The target is a Bacillus protein annotated as the substrate-binding protein of a branched-chain amino acid ABC transporter, and the sequence used here may be just one domain of it. Its binding site is almost entirely helical, with acidic, polar and hydrophobic side chains on show.

Target sequence: MSLRDLDTVDFMGYDEDKKVAYLIIVDEEDWKDEEKHIDLLEEKINLYLGFIESEEVYERYPEVKGYNFVIKIYGKYRCTKWGKEFLEKVDEVLVEAGYGFQYVHKPFDEPEQTNNITD

The binder is a nanobody, which starts as: QVQLQESGGGLVQAGGSLRLSCTTSGFTFGSYIVSWFRQAPGEEREFVGAITVTTGSTDYADSVKGRFTISRDNAKNTFYLQMNSLKTEDTAVYYCAASPIINVRGREDKFYWGQGTQVTVSS

The predicted pose of the binder on its target:
Amino acid sequence: MSLRDLDTVDFMGYDEDKKVAYLIIVDEEDWKDEEKHIDLLEEKINLYLGFIESEEVYERYPEVKGYNFVIKIYGKYRCTKWGKEFLEKVDEVLVEAGYGFQYVHKPFDEPEQTNNITD
Amino acid sequence: QVQLQESGGGLVQAGGSLRLSCTTSGFTFGSYIVSWFRQAPGEEREFVGAITVTTGSTDYADSVKGRFTISRDNAKNTFYLQMNSLKTEDTAVYYCAASPIINVRGREDKFYWGQGTQVTVSS
Repeated sequence: MSLRDLDTVDFMGYDEDKKVAYLIIVDEEDWKDEEKHIDLLEEKINLYLGFIESEEVYERYPEVKGYNFVIKIYGKYRCTKWGKEFLEKVDEVLVEAGYGFQYVHKPFDEPEQTNNITD
Repeated sequence: QVQLQESGGGLVQAGGSLRLSCTTSGFTFGSYIVSWFRQAPGEEREFVGAITVTTGSTDYADSVKGRFTISRDNAKNTFYLQMNSLKTEDTAVYYCAASPIINVRGREDKFYWGQGTQVTVSS
């Protein structure tokens, strides 16, 4: 479960032409408990920022040295009004700190209880 | 585990100067905002100023702007509050604190706090 896995970065993406590295969060949580969801997002985003600021990102991905970093969230479920306001504030804070931010809603019409993290 | 400890407090005459230190340890990841707060007896805790560690950008409360300066010694993970032109109104316990960069709702339970150091400004 991506947001509840606070020890890992979910995915990396690259745009070599723009020199941008995307640190990708896969958000599979619904928005039924908005406060908890916001707390999980804050924790995961701060974990990603720590991965960059510790320079651990360069130990694992030496090819992104000198790149700009964008935090990118793929949300499975439609966010609420409060969720949207939160994400807009996150964008403002990240830009001030020197990071990019993107949120993409990926619509879903399958049962929401599909478990994709087991092996 | 992030830990902070203040030092450098004491008694100083009005108009004088004092430098507080905040020694940090346990930063597994160096992505924090370091802030100074103060609290006089019977009063609420008051924001004094902050430094964003990654950018070095600083911000100050209006009451101390132009008199107080926050700086960092990168080699020692130490943050300083230089206090000049001190007034008796500056008398308080001073705290340093660290918070995650993303704390949009301003939740204080996500802060790491030092134990505080007393500053007393006599006339």

All structures and effects on binding described here are computed, not measured in a laboratory. Residues are numbered sequentially along each chain, without an antibody numbering scheme. Each design is made from, and compared with, the best one so far, called the template.

The first design carries G30R in the binder's CDR1. The starting nanobody cannot be placed reliably on the target, so Gly30 has no contacts to report. The mutation tightens the predicted grip, and this design becomes the template. Arg30 only grazes target Glu53, Ala97, Gly98 and Tyr99, but a positive charge near the glutamate, or a less flexible backbone, may help the loop settle.

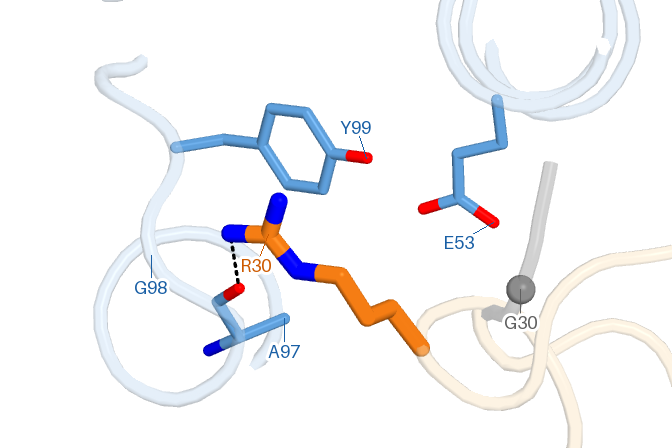
G30R near target Glu53, Ala97, Gly98 and Tyr99, with the old binder laid onto the new pose, the old residue in gray, the new in orange and the target's in blue. Only one of the repeated predictions is pictured each time, with dashes for its possible hydrogen bonds; the description keeps to bonds found in a majority of the models.

I101T changes a CDR3 isoleucine that rests against target Val93. The modelled interface is about as good as that of the template, which stays as it is. Thr101 touches target Leu49 and makes a backbone hydrogen bond to Asn46. Elsewhere, binder Arg30 gains a salt bridge to target Glu43, while binder Pro100 and Ile102 lose some packing, so gains and losses may cancel.

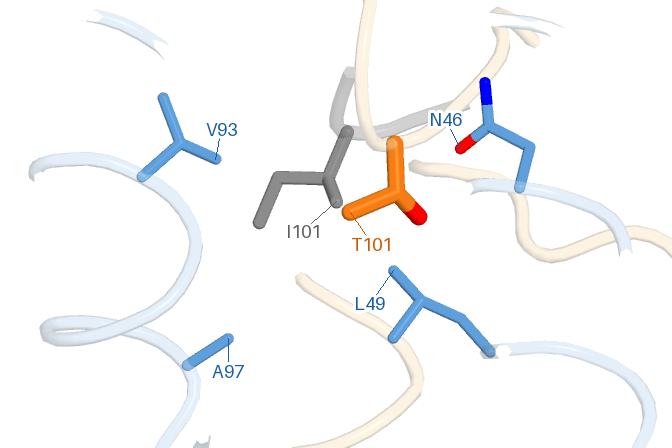
I101T with target Asn46, Leu49, Val93 and Ala97.

In CDR2, binder Thr55 lies against target Glu96. Introduce T55R and what you get is a decline in predicted binding. Arginine beside a glutamate looks attractive on paper, but this design has no dependable pose, so contacts cannot explain the result.

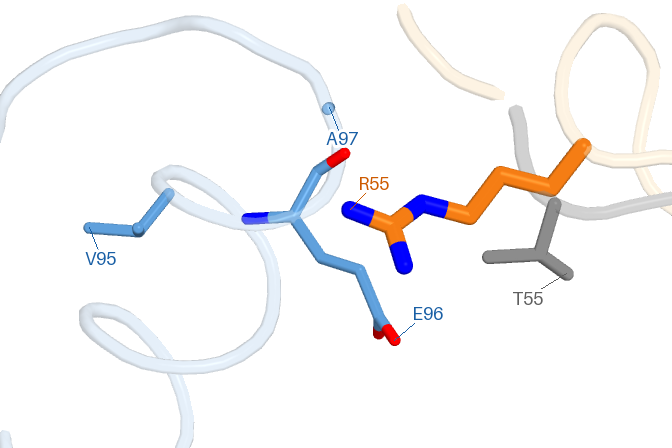
T55R laid onto the template's pose, beside target Val95, Glu96 and Ala97.

The binder is next altered by T54I, at a threonine that touches target Ala97. Its predicted grip tightens, and the mutation joins the template. Ile54 still meets Ala97, whose methyl group plausibly suits a fully nonpolar partner. Binder Arg30 also now forms a salt bridge with target Glu53.

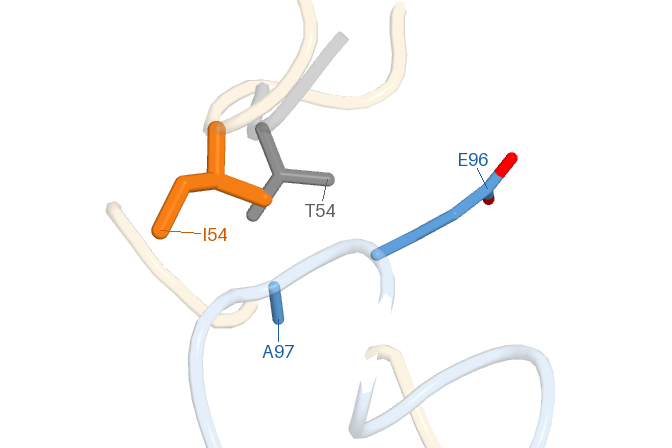
T54I with target Glu96 and Ala97.

N103S shortens a CDR3 asparagine that only brushes target Glu42. The interface is predicted to be far worse than the template's, and the binder can no longer be placed with confidence. So faint a contact does not account for the loss; perhaps Asn103 helps hold the loop in shape.

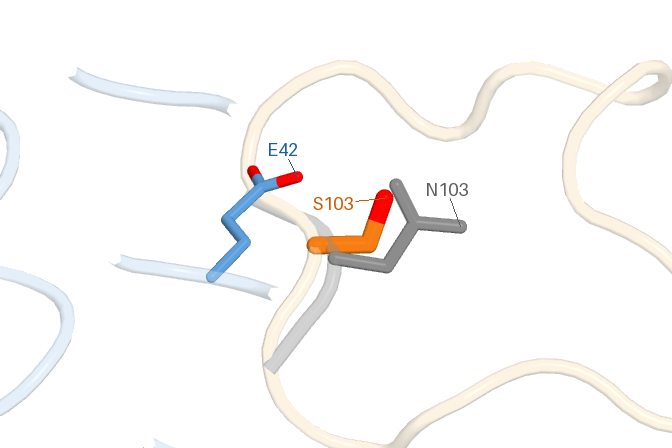
N103S beside target Glu42.

Binder Ile101 now sits against target Leu49 and Val93. Introduce I101L and computed binding improves, giving a new template. Leu101 keeps both partners, while binder Ile54 picks up target Tyr99 and binder Ser31 loses its hydrogen bonding to target Glu53. Leucine branches farther from the backbone than isoleucine, which may fit this hydrophobic patch more comfortably.

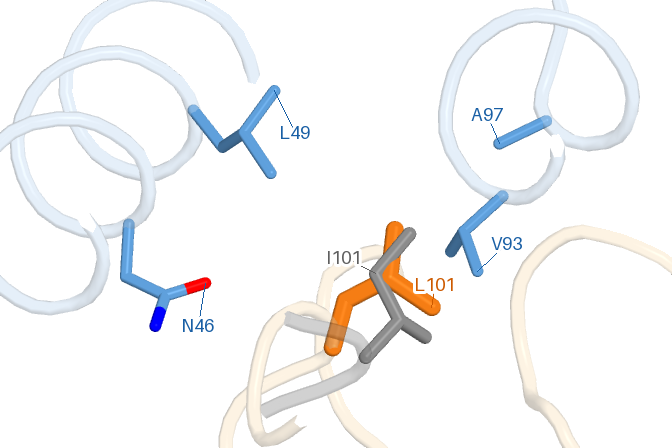
I101L with target Asn46, Leu49, Val93 and Ala97.

S31A/R105Y alters two loops at once. In the template, Ser31 contacts target Leu49 and Arg105 forms a salt bridge with target Glu35. The predicted grip becomes far tighter, and both mutations are carried forward. Ala31 stays on Leu49, while Tyr105 hydrogen-bonds to target Trp82 and leans on Lys89. Binder Val104 takes over target Val90 from Ile102, and binder Thr28 and Ile54 let go of target Glu53 and Tyr99, respectively. Both new side chains may suit their neighbours better, but this design cannot divide the credit.

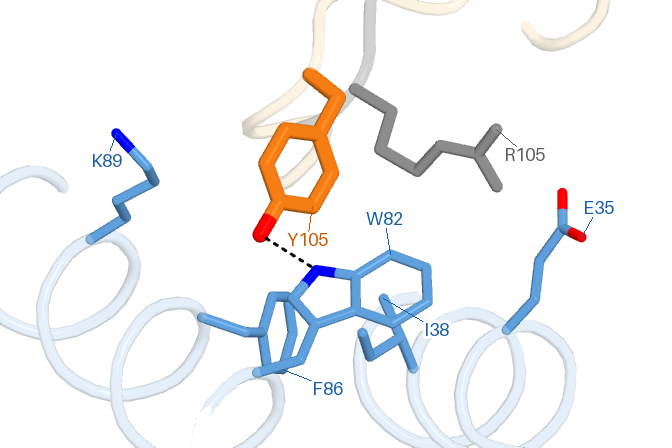
R105Y among target Glu35, Ile38, Trp82, Phe86 and Lys89.

R30H replaces the arginine that pairs with target Glu53. The modelled interface is worse than the template's. His30 still touches the glutamate but forms no salt bridge, probably because histidine is shorter and mostly uncharged at neutral pH.

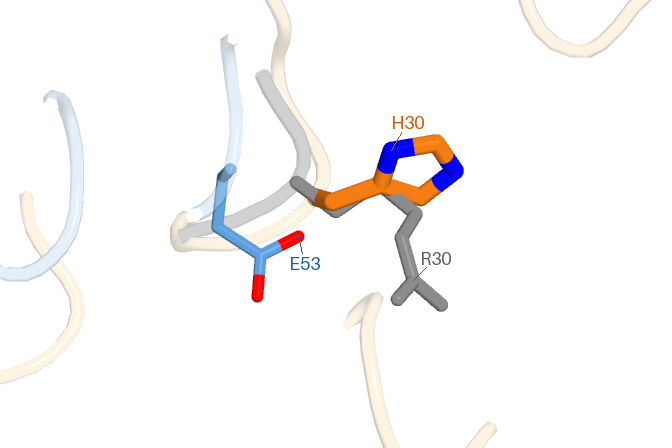
R30H beside target Glu53.

Return to binder Leu101, which lies on target Leu49 and Val93. Introduce L101R and what you get is a steep decline in expected binding. Arg101 keeps Leu49 and makes a backbone hydrogen bond to target Asn46, but it loses Val93, and binder Ala31 and Pro100 lose their packing too. Since threonine was tolerated here, the likely problem is a long, charged side chain on a nonpolar patch.

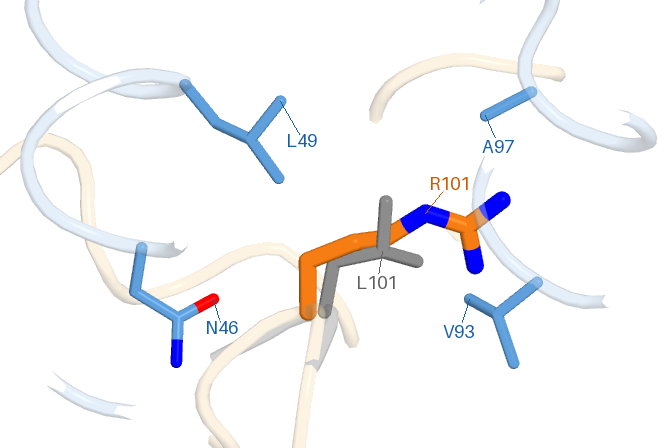
L101R with target Asn46, Leu49, Val93 and Ala97.

Y105F removes the hydroxyl from the tyrosine that hydrogen-bonds to target Trp82 and touches Lys89. The binder's predicted grip loosens. Phe105 nestles among target Ile38, Trp82, Phe86 and Lys89, yet this wider packing apparently fails to repay the lost hydrogen bond.

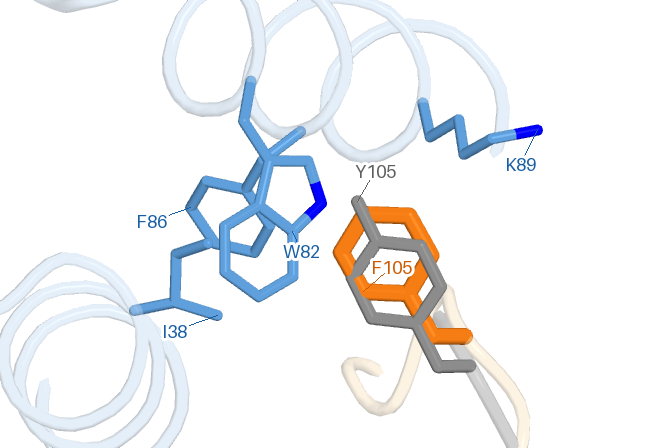
Y105F among target Ile38, Trp82, Phe86 and Lys89.

Y105F/F111Y combines the same mutation with one at binder Phe111, which has no lasting contact with the target. The computed interface is again worse than the template's. Phe105 has the same partners as in the previous design and Tyr111 finds no steady one, so a hydroxyl there seems no substitute for the one removed.

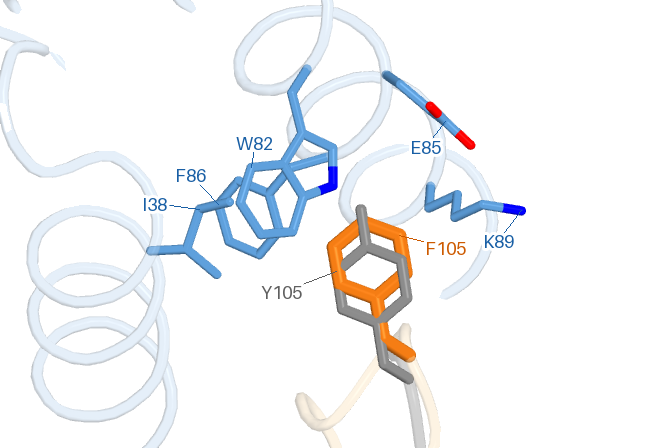
Y105F in the Y105F/F111Y design, with target Ile38, Trp82, Glu85, Phe86 and Lys89.

Binder Ile102 contacts target Glu42, Asn46, Val93 and Leu94, with a backbone hydrogen bond to Asn46, while binder Tyr105 engages Trp82 and Lys89. Introduce I102Y/Y105P and predicted binding falls sharply. The nanobody adopts a different pose, with Tyr102 against target Ile38, Glu85 and Phe86, hydrogen-bonded to Glu85, and Pro105 against Trp82. The bulky ring may not fit the old position, and proline may distort the loop, but their effects cannot be separated.

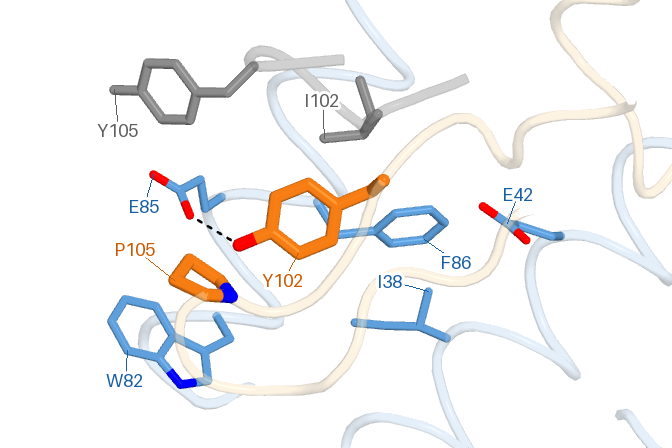
I102Y/Y105P, with the old binder laid onto the new pose, near target Ile38, Glu42, Trp82, Glu85 and Phe86.

R30K puts another positive residue in place of the arginine bridging to target Glu53. The modelled grip is loosened. Lys30 touches Glu53 without forming the salt bridge. Together with the histidine result, this suggests that the reach and shape of arginine's guanidinium group matter as well as its charge.

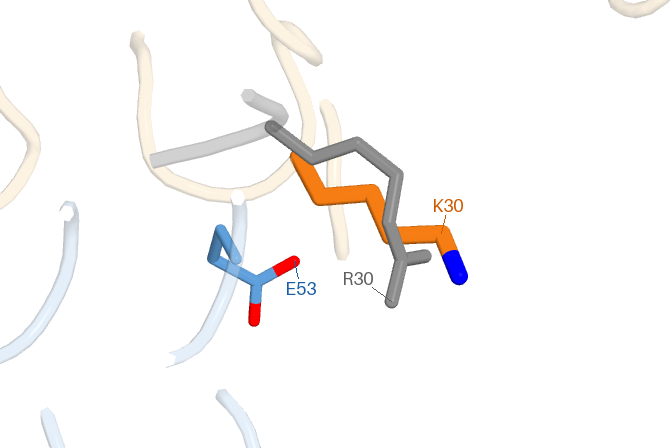
R30K beside target Glu53.

I102L swaps in an isomer of the isoleucine lodged among target Glu42, Asn46, Val93 and Leu94. The predicted interface is far worse than the template's. Leu102 retains the backbone hydrogen bond, Val93 and Leu94, but its other packing shifts to target Ile45 and Val90, and binder Val104 loses Val90. The swap that helped at position 101 hurts next door, probably because this spot selects for shape as well as hydrophobicity.

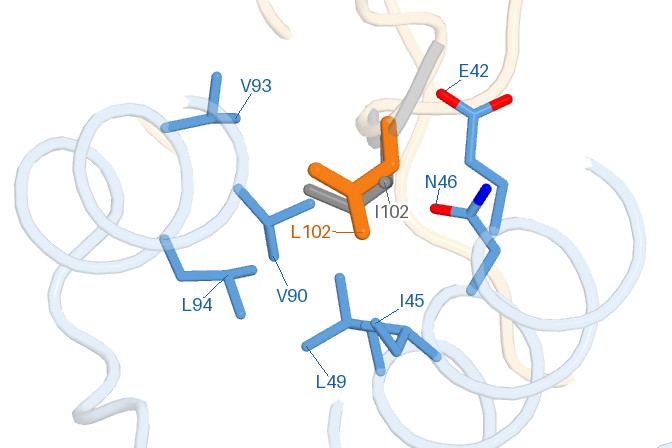
I102L among target Glu42, Ile45, Asn46, Leu49, Val90, Val93 and Leu94.

In CDR1, binder Phe29 rests against target Glu53. Introduce F29L and what you get is an improvement in computed binding, so the mutation enters the template. Leu29 makes no persistent target contact, but binder Thr28 now meets Glu53. The benefit may be indirect, with the smaller side chain letting the loop sit better.

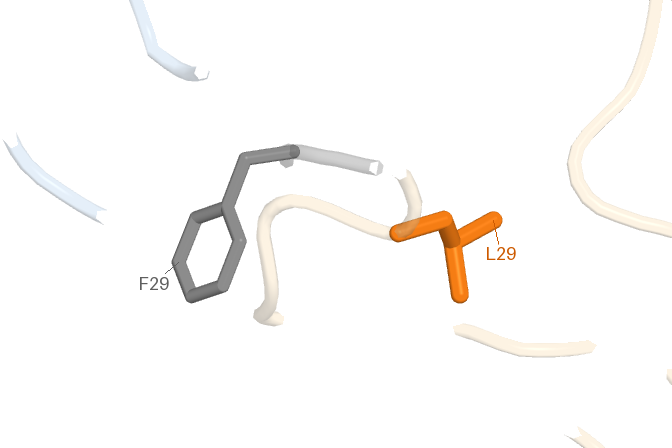
F29L, with the old binder laid onto the new pose and no target residue close enough to draw.

K110H alters a CDR3 lysine that forms salt bridges with target Asp39 and Glu42. The expected grip weakens. His110 scarcely reaches either carboxylate, which suggests that this acidic patch calls for a long, positively charged partner.

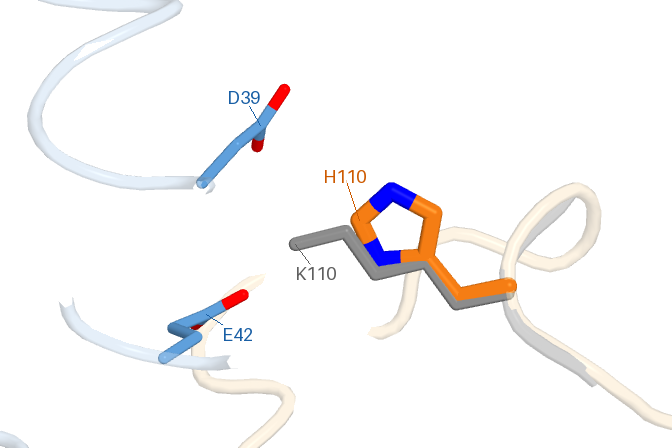
K110H with target Asp39 and Glu42.

A31S puts serine back where the binder's alanine touches target Leu49. The modelled interface is worse than the template's. Ser31 keeps that contact, but its hydroxyl is presumably less welcome beside a leucine. This suggests that alanine contributed to the earlier gain from S31A/R105Y.

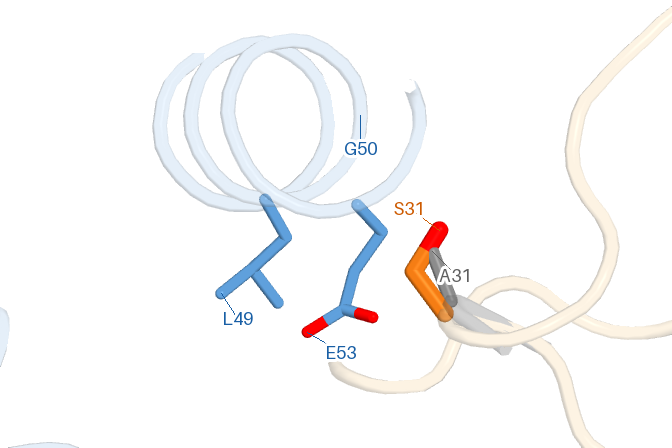
A31S with target Leu49, Gly50 and Glu53.

The best design overall is F29L/G30R/S31A/T54I/I101L/R105Y, which has a confidently modelled interface and is predicted to bind far better than the start.

Its sequence is: QVQLQESGGGLVQAGGSLRLSCTTSGFTLRAYIVSWFRQAPGEEREFVGAITVITGSTDYADSVKGRFTISRDNAKNTFYLQMNSLKTEDTAVYYCAASPLINVYGREDKFYWGQGTQVTVSS

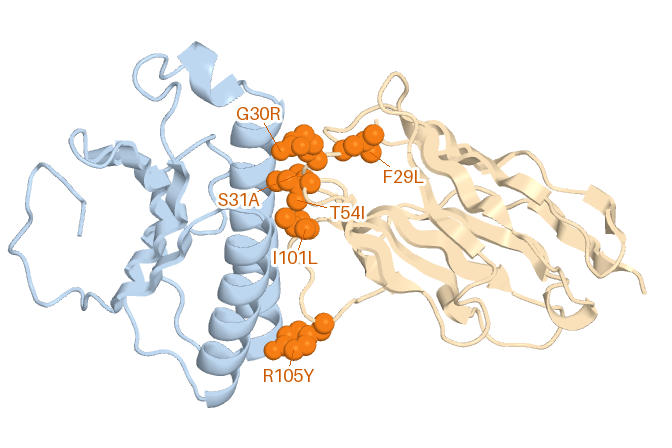
The final complex, with the target in pale blue, the binder in pale orange and the side chains that differ from the start as orange spheres.

Against this target, the predictions favor a hydrophobic CDR3 centre with carefully matched shapes. Leucine at binder position 101 covers target Leu49 and Val93. Isoleucine at 102 fits among target Glu42, Ile45, Asn46, Leu49, Val93 and Leu94, and binder Val104 meets target Phe86, Lys89 and Val90. Backbone hydrogen bonds to target Asn46 and Glu42 secure this stretch, and tyrosine at 105 adds both packing and a hydrogen bond to target Trp82.

Around that centre, they favor long, positive side chains facing the target's acids: Arg30 for Glu53, and Lys110 for Asp39 and Glu42. Binder Arg107 likewise pairs with target Glu35 and Asp39, although, like Val104, it was never varied. Nonpolar residues do better than hydroxyl-bearing ones at binder positions 31 and 54, facing target Leu49 and Ala97, and leucine is preferred to phenylalanine at 29.

The predictions argue against arginine at 55 or 101, leucine at 102, the I102Y/Y105P pair, removing the hydroxyl at 105, and giving up the salt bridges at 30 or 110. They also favor keeping Asn103, which matters despite hardly touching the target.